Researcher: The target is a CHY-type domain-containing protein from Corynebacterium, possibly just one domain: MPRIYGDTLDDAGRCTHYHSEKDVIANKCATCNKYWACYECHAAATDHSFGAMDLKTLAVLCGACGHEMTFADYTGNTNSCPRCGQLFNPGCSLHRHIYFLF

The starting design is a 92-residue minibinder: LLKNLRFIIEKPDFKEDIALIVALVEGKPFMEIDIEVKDGRVYVIGAKFKGNSKEVQEVLEVLALNKDKIISVFKERKARNEKEPVLLNLPQ

The predicted pose of the binder on its target:
């Protein structure tokens, strides 16, 4: 599975900022082309803004099983990985950071 | 296919260059998307969803195909400081 960058606590991408059992979603930065555990992990480790990904790209990663998905796949599921069943935190109303564009 | 899909842009904050797009299905709110208009691009900064992955993809595809129209409408309204809700005419 793709590597998850950041101040991670486990292989699933739970980090020092977000580490509940459901905090396993990593987002790809369009600038450095890496999956990051969270926005804050990226900001702490890089000298560029988080690069937003086009909505049609595979840019969301389930850290539990390595399944890559689009924004629509991530948002259209019942807050779970369609491959392994891992539950995610609901992110739709709490998006404070820009991950996507069109 | 989502039936009678329409869009409204509303609640702009021209200081922050943000607004809300509401996707309506049969006249009822189906999906709400917070956007930021910056550097000729439309960023998704938040969203509330109803429906499955395929339905969400349909809405997003219409928005992506009409990116320039969304930017144009936003910029025109900013220039006139017009804040009322407006129906977006987005061909599919």
């Amino acid at each position: 599975m793709p590597r998850i960058y950041g101040d991670t606590l486990d292989d699933a991408g739970r980090c020092t900022h977000y580490h509940s059992e459901k905090d396993v979603i990593a987002n790809k930065c369009a600038t450095c082309n890496k999956y990051w555990a969270c926005y804050e992990c990226h900001a702490a480790a890089t000298d560029h803004s988080f690069g937003a990904m086009d909505l049609k790209t595979l840019a969301v990663l389930c850290g539990a099983c390595g399944h890559e998905m689009t924004f629509a796949d991530y948002t259209g599921n019942t807050n779970s990985c369609p491959r392994c069943g891992q539950l995610f935190n609901p992110g739709c109303s709490l998006h404070r950071h820009i991950y996507f564009l069109f | 296919l989502l039936k009678n899909l329409r869009f409204i842009i509303e609640k702009p904050d021209f200081k922050e260059d943000i607004a809300l797009i509401v996707a309506l299905v049969e006249g009822k709110p189906f999906m709400e998307i917070d956007i930021e208009v910056k550097d000729g691009r439309v960023y998704v900064i938040g969203a509330k969803f109803k429906g499955n992955s395929k339905e969400v993809q349909e809405v997003l595809e219409v928005l992506a195909l009409n990116k320039d129209k969304i930017i144009s409408v936003f910029k025109e309204r900013k220039a006139r400081n017009e804040k009322e809700p407006v129906l977006l005419n987005l061909p599919q």

Where do they meet?

Modeller: The binder's fourth strand lies along the target's C-terminal loop, with backbone hydrogen bonds from V42, V44 and A47 to target F102, F100 and C92, respectively. That strand and the binder's first helix surround target F102 and cover a largely hydrophobic patch of target L55, F71, A72 and T75. All structures and effects here come from prediction, not measurement. Each mutant is built on and compared with the incumbent, the best design so far.

Researcher: What is the expected outcome of E36D with L63F?

Modeller: Binding is likely impaired. E36, on the third strand, only grazes target I98, while helix residue L63 rests against target F102. A phenylalanine might crowd that ring, but the mutant has no reliable pose, and neither substitution is isolated.

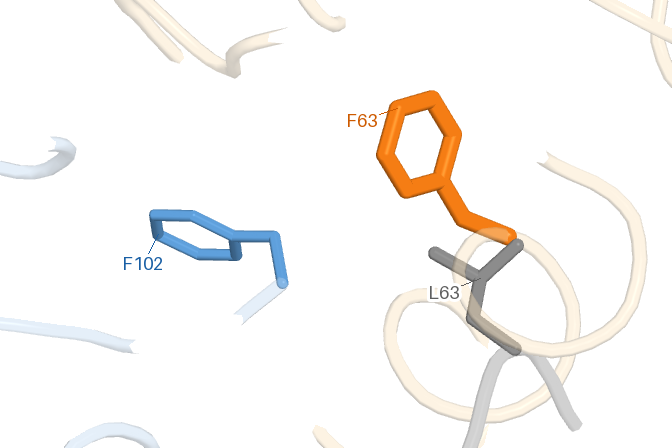
L63F beside target F102, with the old side chain gray, the new one orange and the target blue. Dashes in these pictures mark polar contacts in a single prediction; a bond that most other predictions lack is treated as absent in the text.

Researcher: What do S53H and V56L do to affinity?

Modeller: They are predicted to lower it. Both sit in the helix, where S53 skims target A72, D73 and G76, and V56 leans on A72. Larger side chains may not fit there, though the mutant's placement is too uncertain to tell.

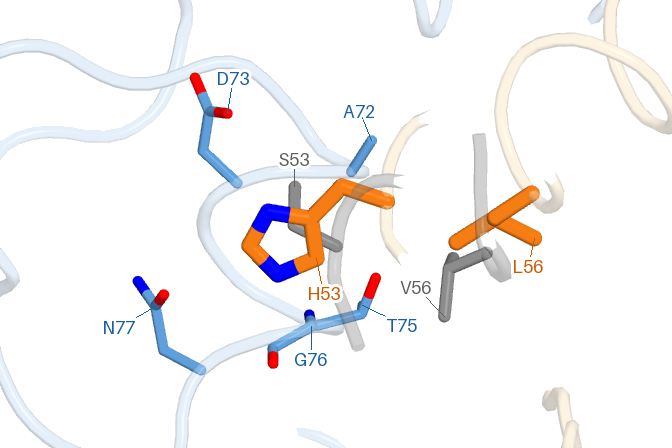
S53H and V56L with target A72, D73, T75, G76 and N77.

Researcher: What does I45G do to the strength of the complex?

Modeller: Nothing notable is predicted, so the incumbent stays. Strand residue I45 packs against target I98, whereas glycine merely brushes target L94 through I98. The bond from A47 to target C92 also disappears. The contacts don't explain why these losses are tolerated.

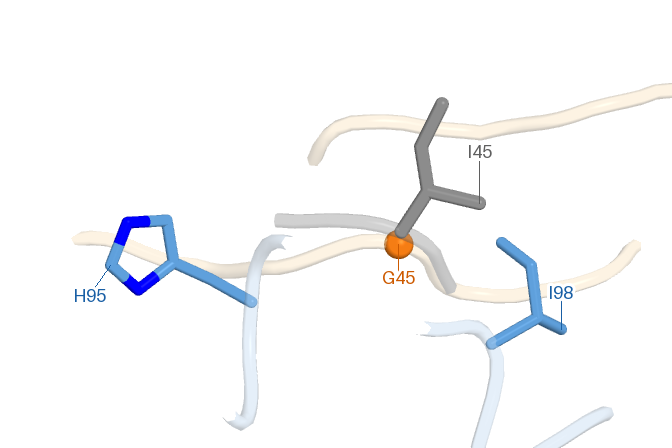
I45G with target H95 and I98.

Researcher: How should V44T with I70L compare with the incumbent?

Modeller: It likely binds less well. The V44 side chain meets target L55 and F102, and helix residue I70 also touches F102. Threonine's hydroxyl may be unwelcome in such nonpolar surroundings, but no dependable pose emerges, and I70L could contribute.

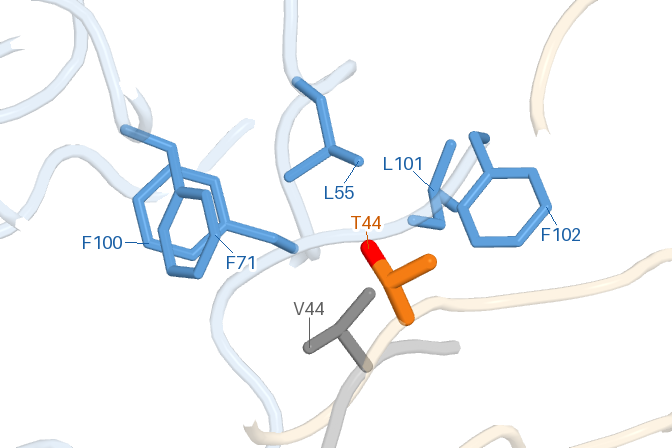
V44T laid onto the earlier pose, with target L55, F71, F100 and F102.

Researcher: How does I45L affect affinity?

Modeller: It raises predicted affinity, making this mutant the incumbent. Leucine keeps the contact with target I98, while A47 loses its bond to target C92. Moving the branch point away from the backbone may improve the fit, though the contacts show no clear cause.

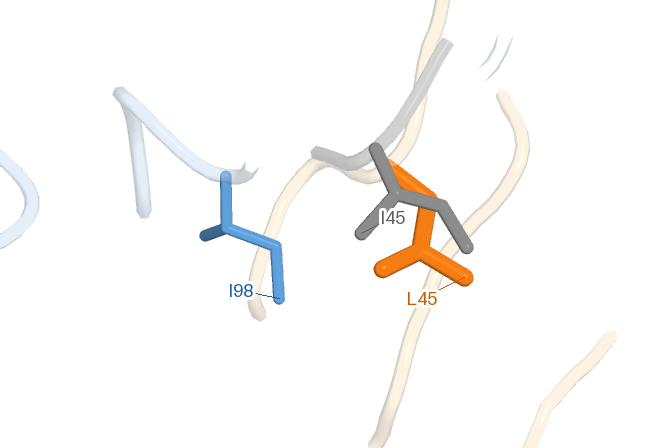
I45L beside target I98.

Researcher: What happens to the complex with R41F and G51R?

Modeller: It is predicted to weaken greatly, with no trustworthy pose. Strand residue R41 lightly touches target L101 and F102, and loop residue G51 skims target G76. Such marginal contacts don't account for the drop, and either substitution could be responsible.

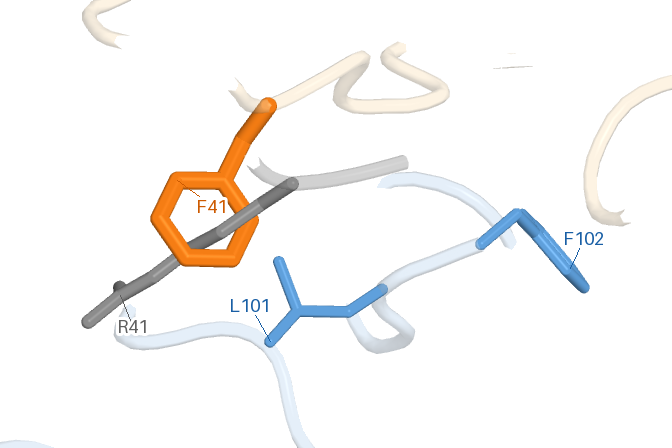
R41F with target L101 and F102.

Researcher: What is the binding forecast for V44A?

Modeller: Likely impaired. Alanine keeps the backbone bond to target F100 and contact with F102, but trades packing against target L55 and F100 for F71. The binder shifts: R41 and L45 gain target L101 and Y99, respectively, while Y43 and L45 leave target I98 and K67 leaves F102. In this background, the smaller side chain seems to seat the strand less well.

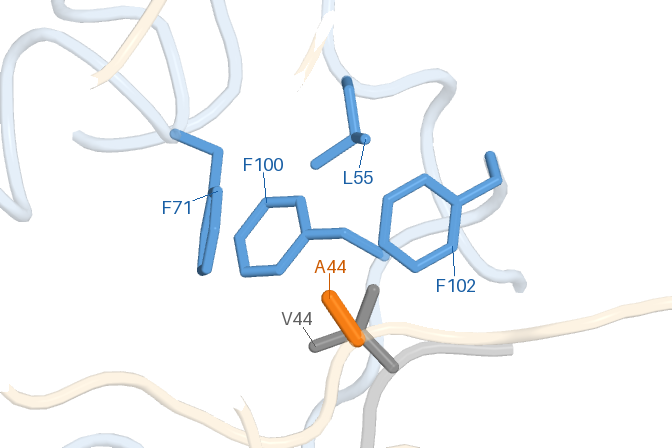
V44A among target L55, F71, F100 and F102.

Researcher: What do G46S and S53F do to affinity?

Modeller: They lower it sharply in the prediction. Strand residue G46 has no stable target partner, while S53 now lies against target D73. A bulky ring may clash there, or the strand may need glycine's flexibility. Without a credible pose, both remain guesses.

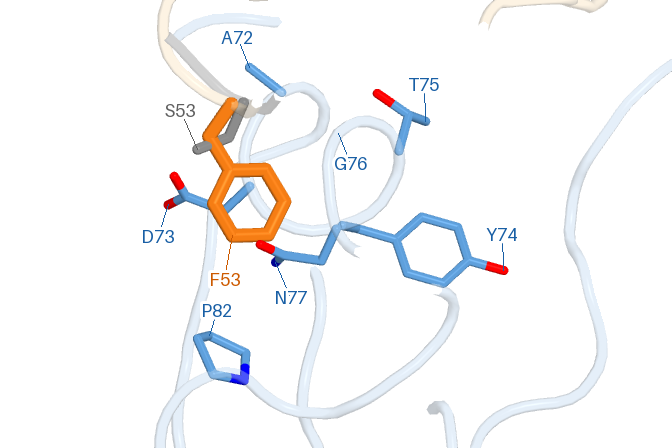
S53F laid onto the earlier pose, with target A72 through N77 and P82.

Researcher: Does E36A alter the strength of the complex?

Modeller: Not notably, by the prediction, so it isn't kept. Alanine gives up a faint contact with target I98. S53 and K67 gain hydrogen bonds to the backbones of target A72 and F102, and L60 reaches F102, but V44 and I70 lose packing against target F100 and F102, respectively. These changes may cancel.

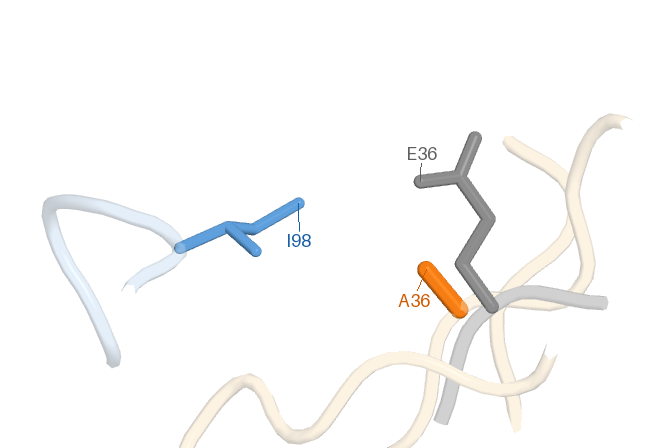
E36A beside target I98.

Researcher: How is V42W expected to fare?

Modeller: Binding is likely severely impaired. V42 holds target F102 through both backbone and side chain. Tryptophan is probably too large for that space and may disrupt the strand pairing, though the mutant cannot be placed reliably.

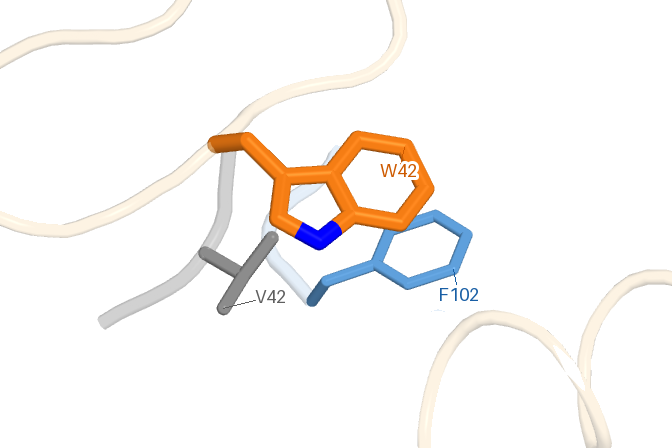
V42W beside target F102.

Researcher: What does D34S do to affinity?

Modeller: Predicted affinity holds steady, and the incumbent stays. On the third strand, D34 rests against target H95, whereas serine just grazes target L94. The histidine contact appears dispensable.

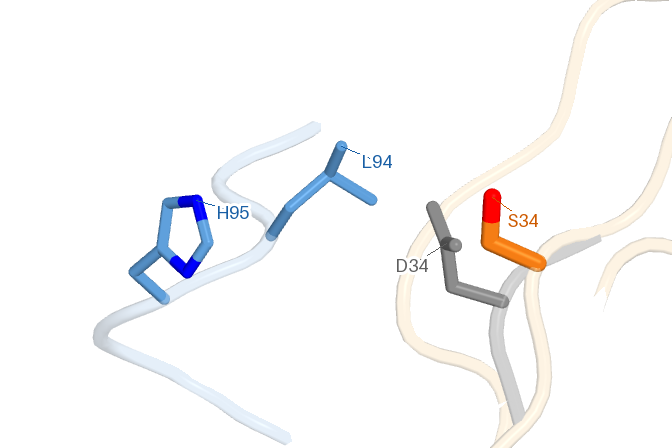
D34S with target L94 and H95.

Researcher: What does R41V do to the complex?

Modeller: Its modelled strength is about the same, so arginine remains. Valine packs against target L101, where arginine only brushes L101 and F102. Neither the charge nor the added nonpolar contact seems decisive.

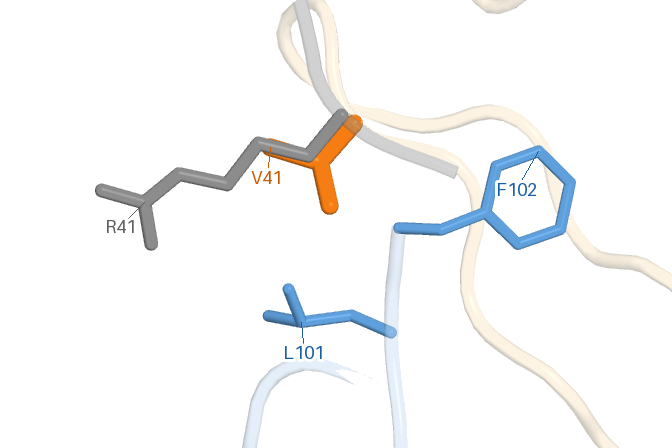
R41V with target L101 and F102.

Researcher: What outcome is expected for E36P?

Modeller: Binding is likely far poorer, and no convincing pose emerges. Alanine is tolerated here, so losing glutamate's slight contact with target I98 is an unlikely cause. Proline lacks a backbone NH and restricts backbone angles, so it probably distorts the third strand.

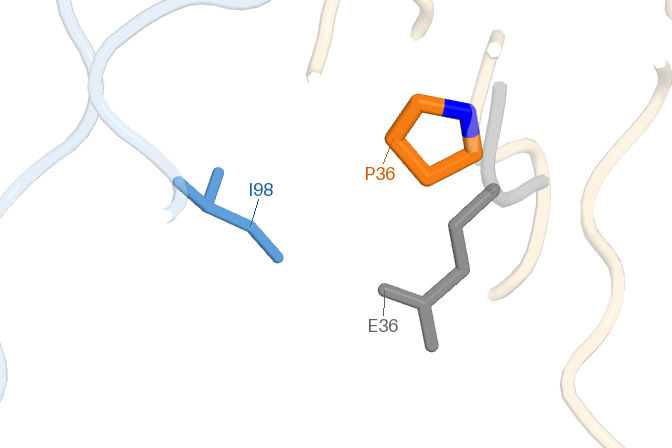
E36P laid onto the earlier pose, beside target I98.

Researcher: How do V42L and F49S affect affinity?

Modeller: They raise computed affinity, and both enter the incumbent. Leucine preserves the backbone bond and packing with target F102, while serine, further along the strand, largely lets go of target T75. Y43 and L45 move from target I98 to Y99, R41 gains target L101, and I70 loses target F102. The strand may sit better this way, but neither substitution can be credited alone.

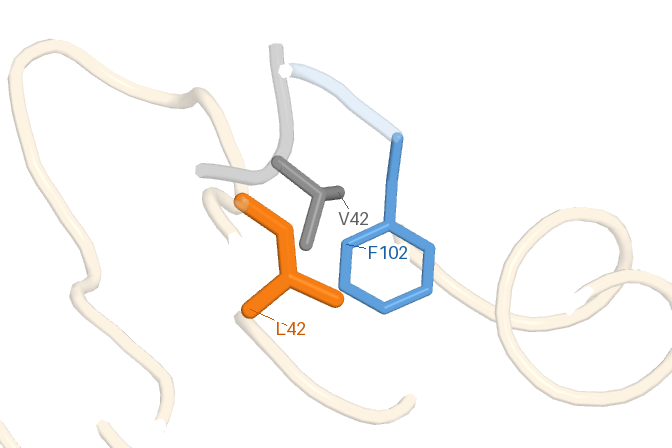
V42L beside target F102.

Researcher: In this background, what does V44A do to the strength of the complex?

Modeller: It is predicted to strengthen it, and is carried forward. Alanine loses valine's contact with target L55 but keeps target F71, F102 and the backbone bond to F100. The same substitution was unfavorable before V42L and F49S, so context matters. Perhaps the larger L42 makes a small neighbor preferable.

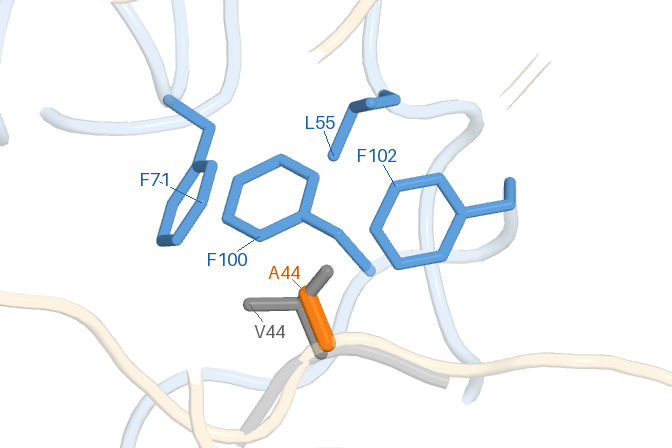
V44A with target L55, F71, F100 and F102.

Researcher: How should K48T with G51F compare?

Modeller: Binding is likely comparable, and neither is kept. On the strand, threonine loses lysine's glancing contact with target T75. In the loop, phenylalanine only skims target G76, as glycine does. Both positions seem peripheral here.

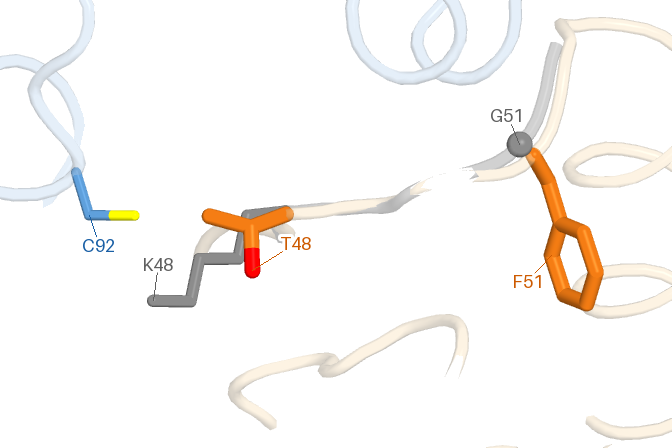
K48T and G51F with target C92.

Researcher: What do E36A and E61D together do to affinity?

Modeller: They are expected to raise it, and this mutant becomes the incumbent. Position 36 swaps a hydrogen bond to target Y99 for packing against it. In the helix, E61 has no steady partner, but the shorter aspartate forms a salt bridge with target K56. Q57 also gains that lysine, Y43 gains target F100, and A44 reaches target L55. E36A alone was neutral, which hints at the salt bridge, but that was in another background, so the credit stays shared.

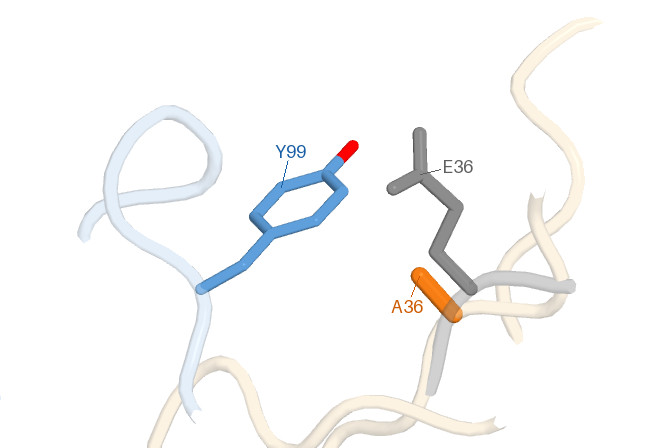
E36A beside target Y99.

Researcher: Does L60F change the strength of the complex?

Modeller: No notable change is predicted, so leucine stays. Both side chains reach from the helix to target F71, A72 and F102. The ring adds target L55 while A44 loses it, possibly an even exchange.

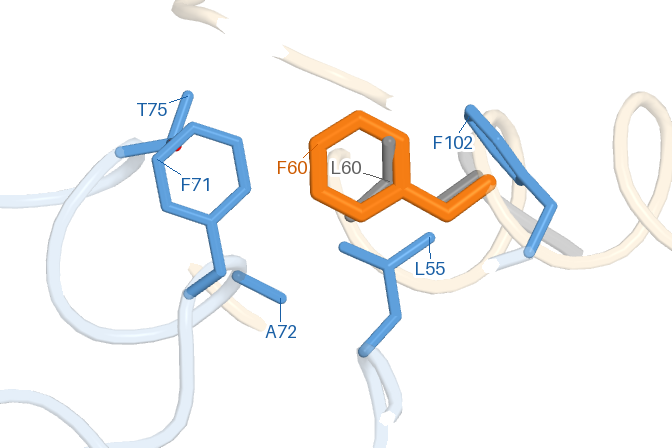
L60F among target L55, F71, A72, T75 and F102.

Researcher: What is the expected outcome of Y43L?

Modeller: Binding is likely comparable, and tyrosine remains. Leucine retains target Y99 and L101 but drops A52 and F100, while binder I35 picks up target F102. An aliphatic side chain seems sufficient at this strand position.

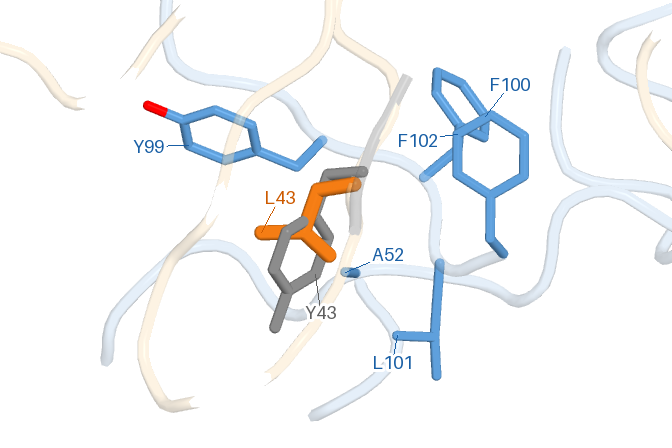
Y43L with target A52 and Y99 through F102.

Researcher: Which design ranks best overall?

Modeller: The one carrying E36A, V42L, A in place of V44, I45L, F49S and E61D. Its interface is confidently modelled, and it is predicted to bind far better than the start: LLKNLRFIIEKPDFKEDIALIVALVEGKPFMEIDIAVKDGRLYALGAKSKGNSKEVQEVLDVLALNKDKIISVFKERKARNEKEPVLLNLPQ

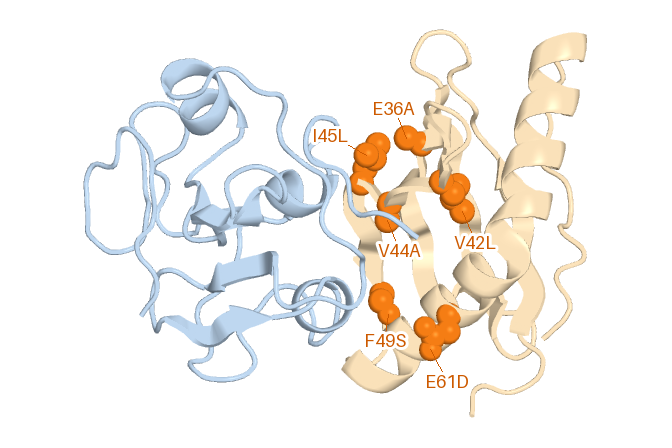
The whole final complex, with the target pale blue, the binder pale orange and side chains that differ from the start as orange spheres.

Researcher: What does this target want from a binder?

Modeller: The predictions favor a strand whose positions 42 and 44 hydrogen-bond to the backbone of target F102 and F100. Binder L42, A44, L60 and L63 give target F102 a nonpolar surround, and K67 both packs against it and bonds to its backbone. Alanine at 44 is favored only after V42L and F49S.

Binder A36, Y43 and L45 cover target Y99, with leucine preferred to isoleucine at 45 and acceptable at 43. Along the helix, the favored design puts compact S53 and V56 against target D73 and A72, and an aspartate at 61 opposite target K56.

The predictions argue against tryptophan at 42 and proline at 36. Paired substitutions also suggest, less firmly, avoiding extra bulk at 53, 56 and 63, or a polar side chain at 44.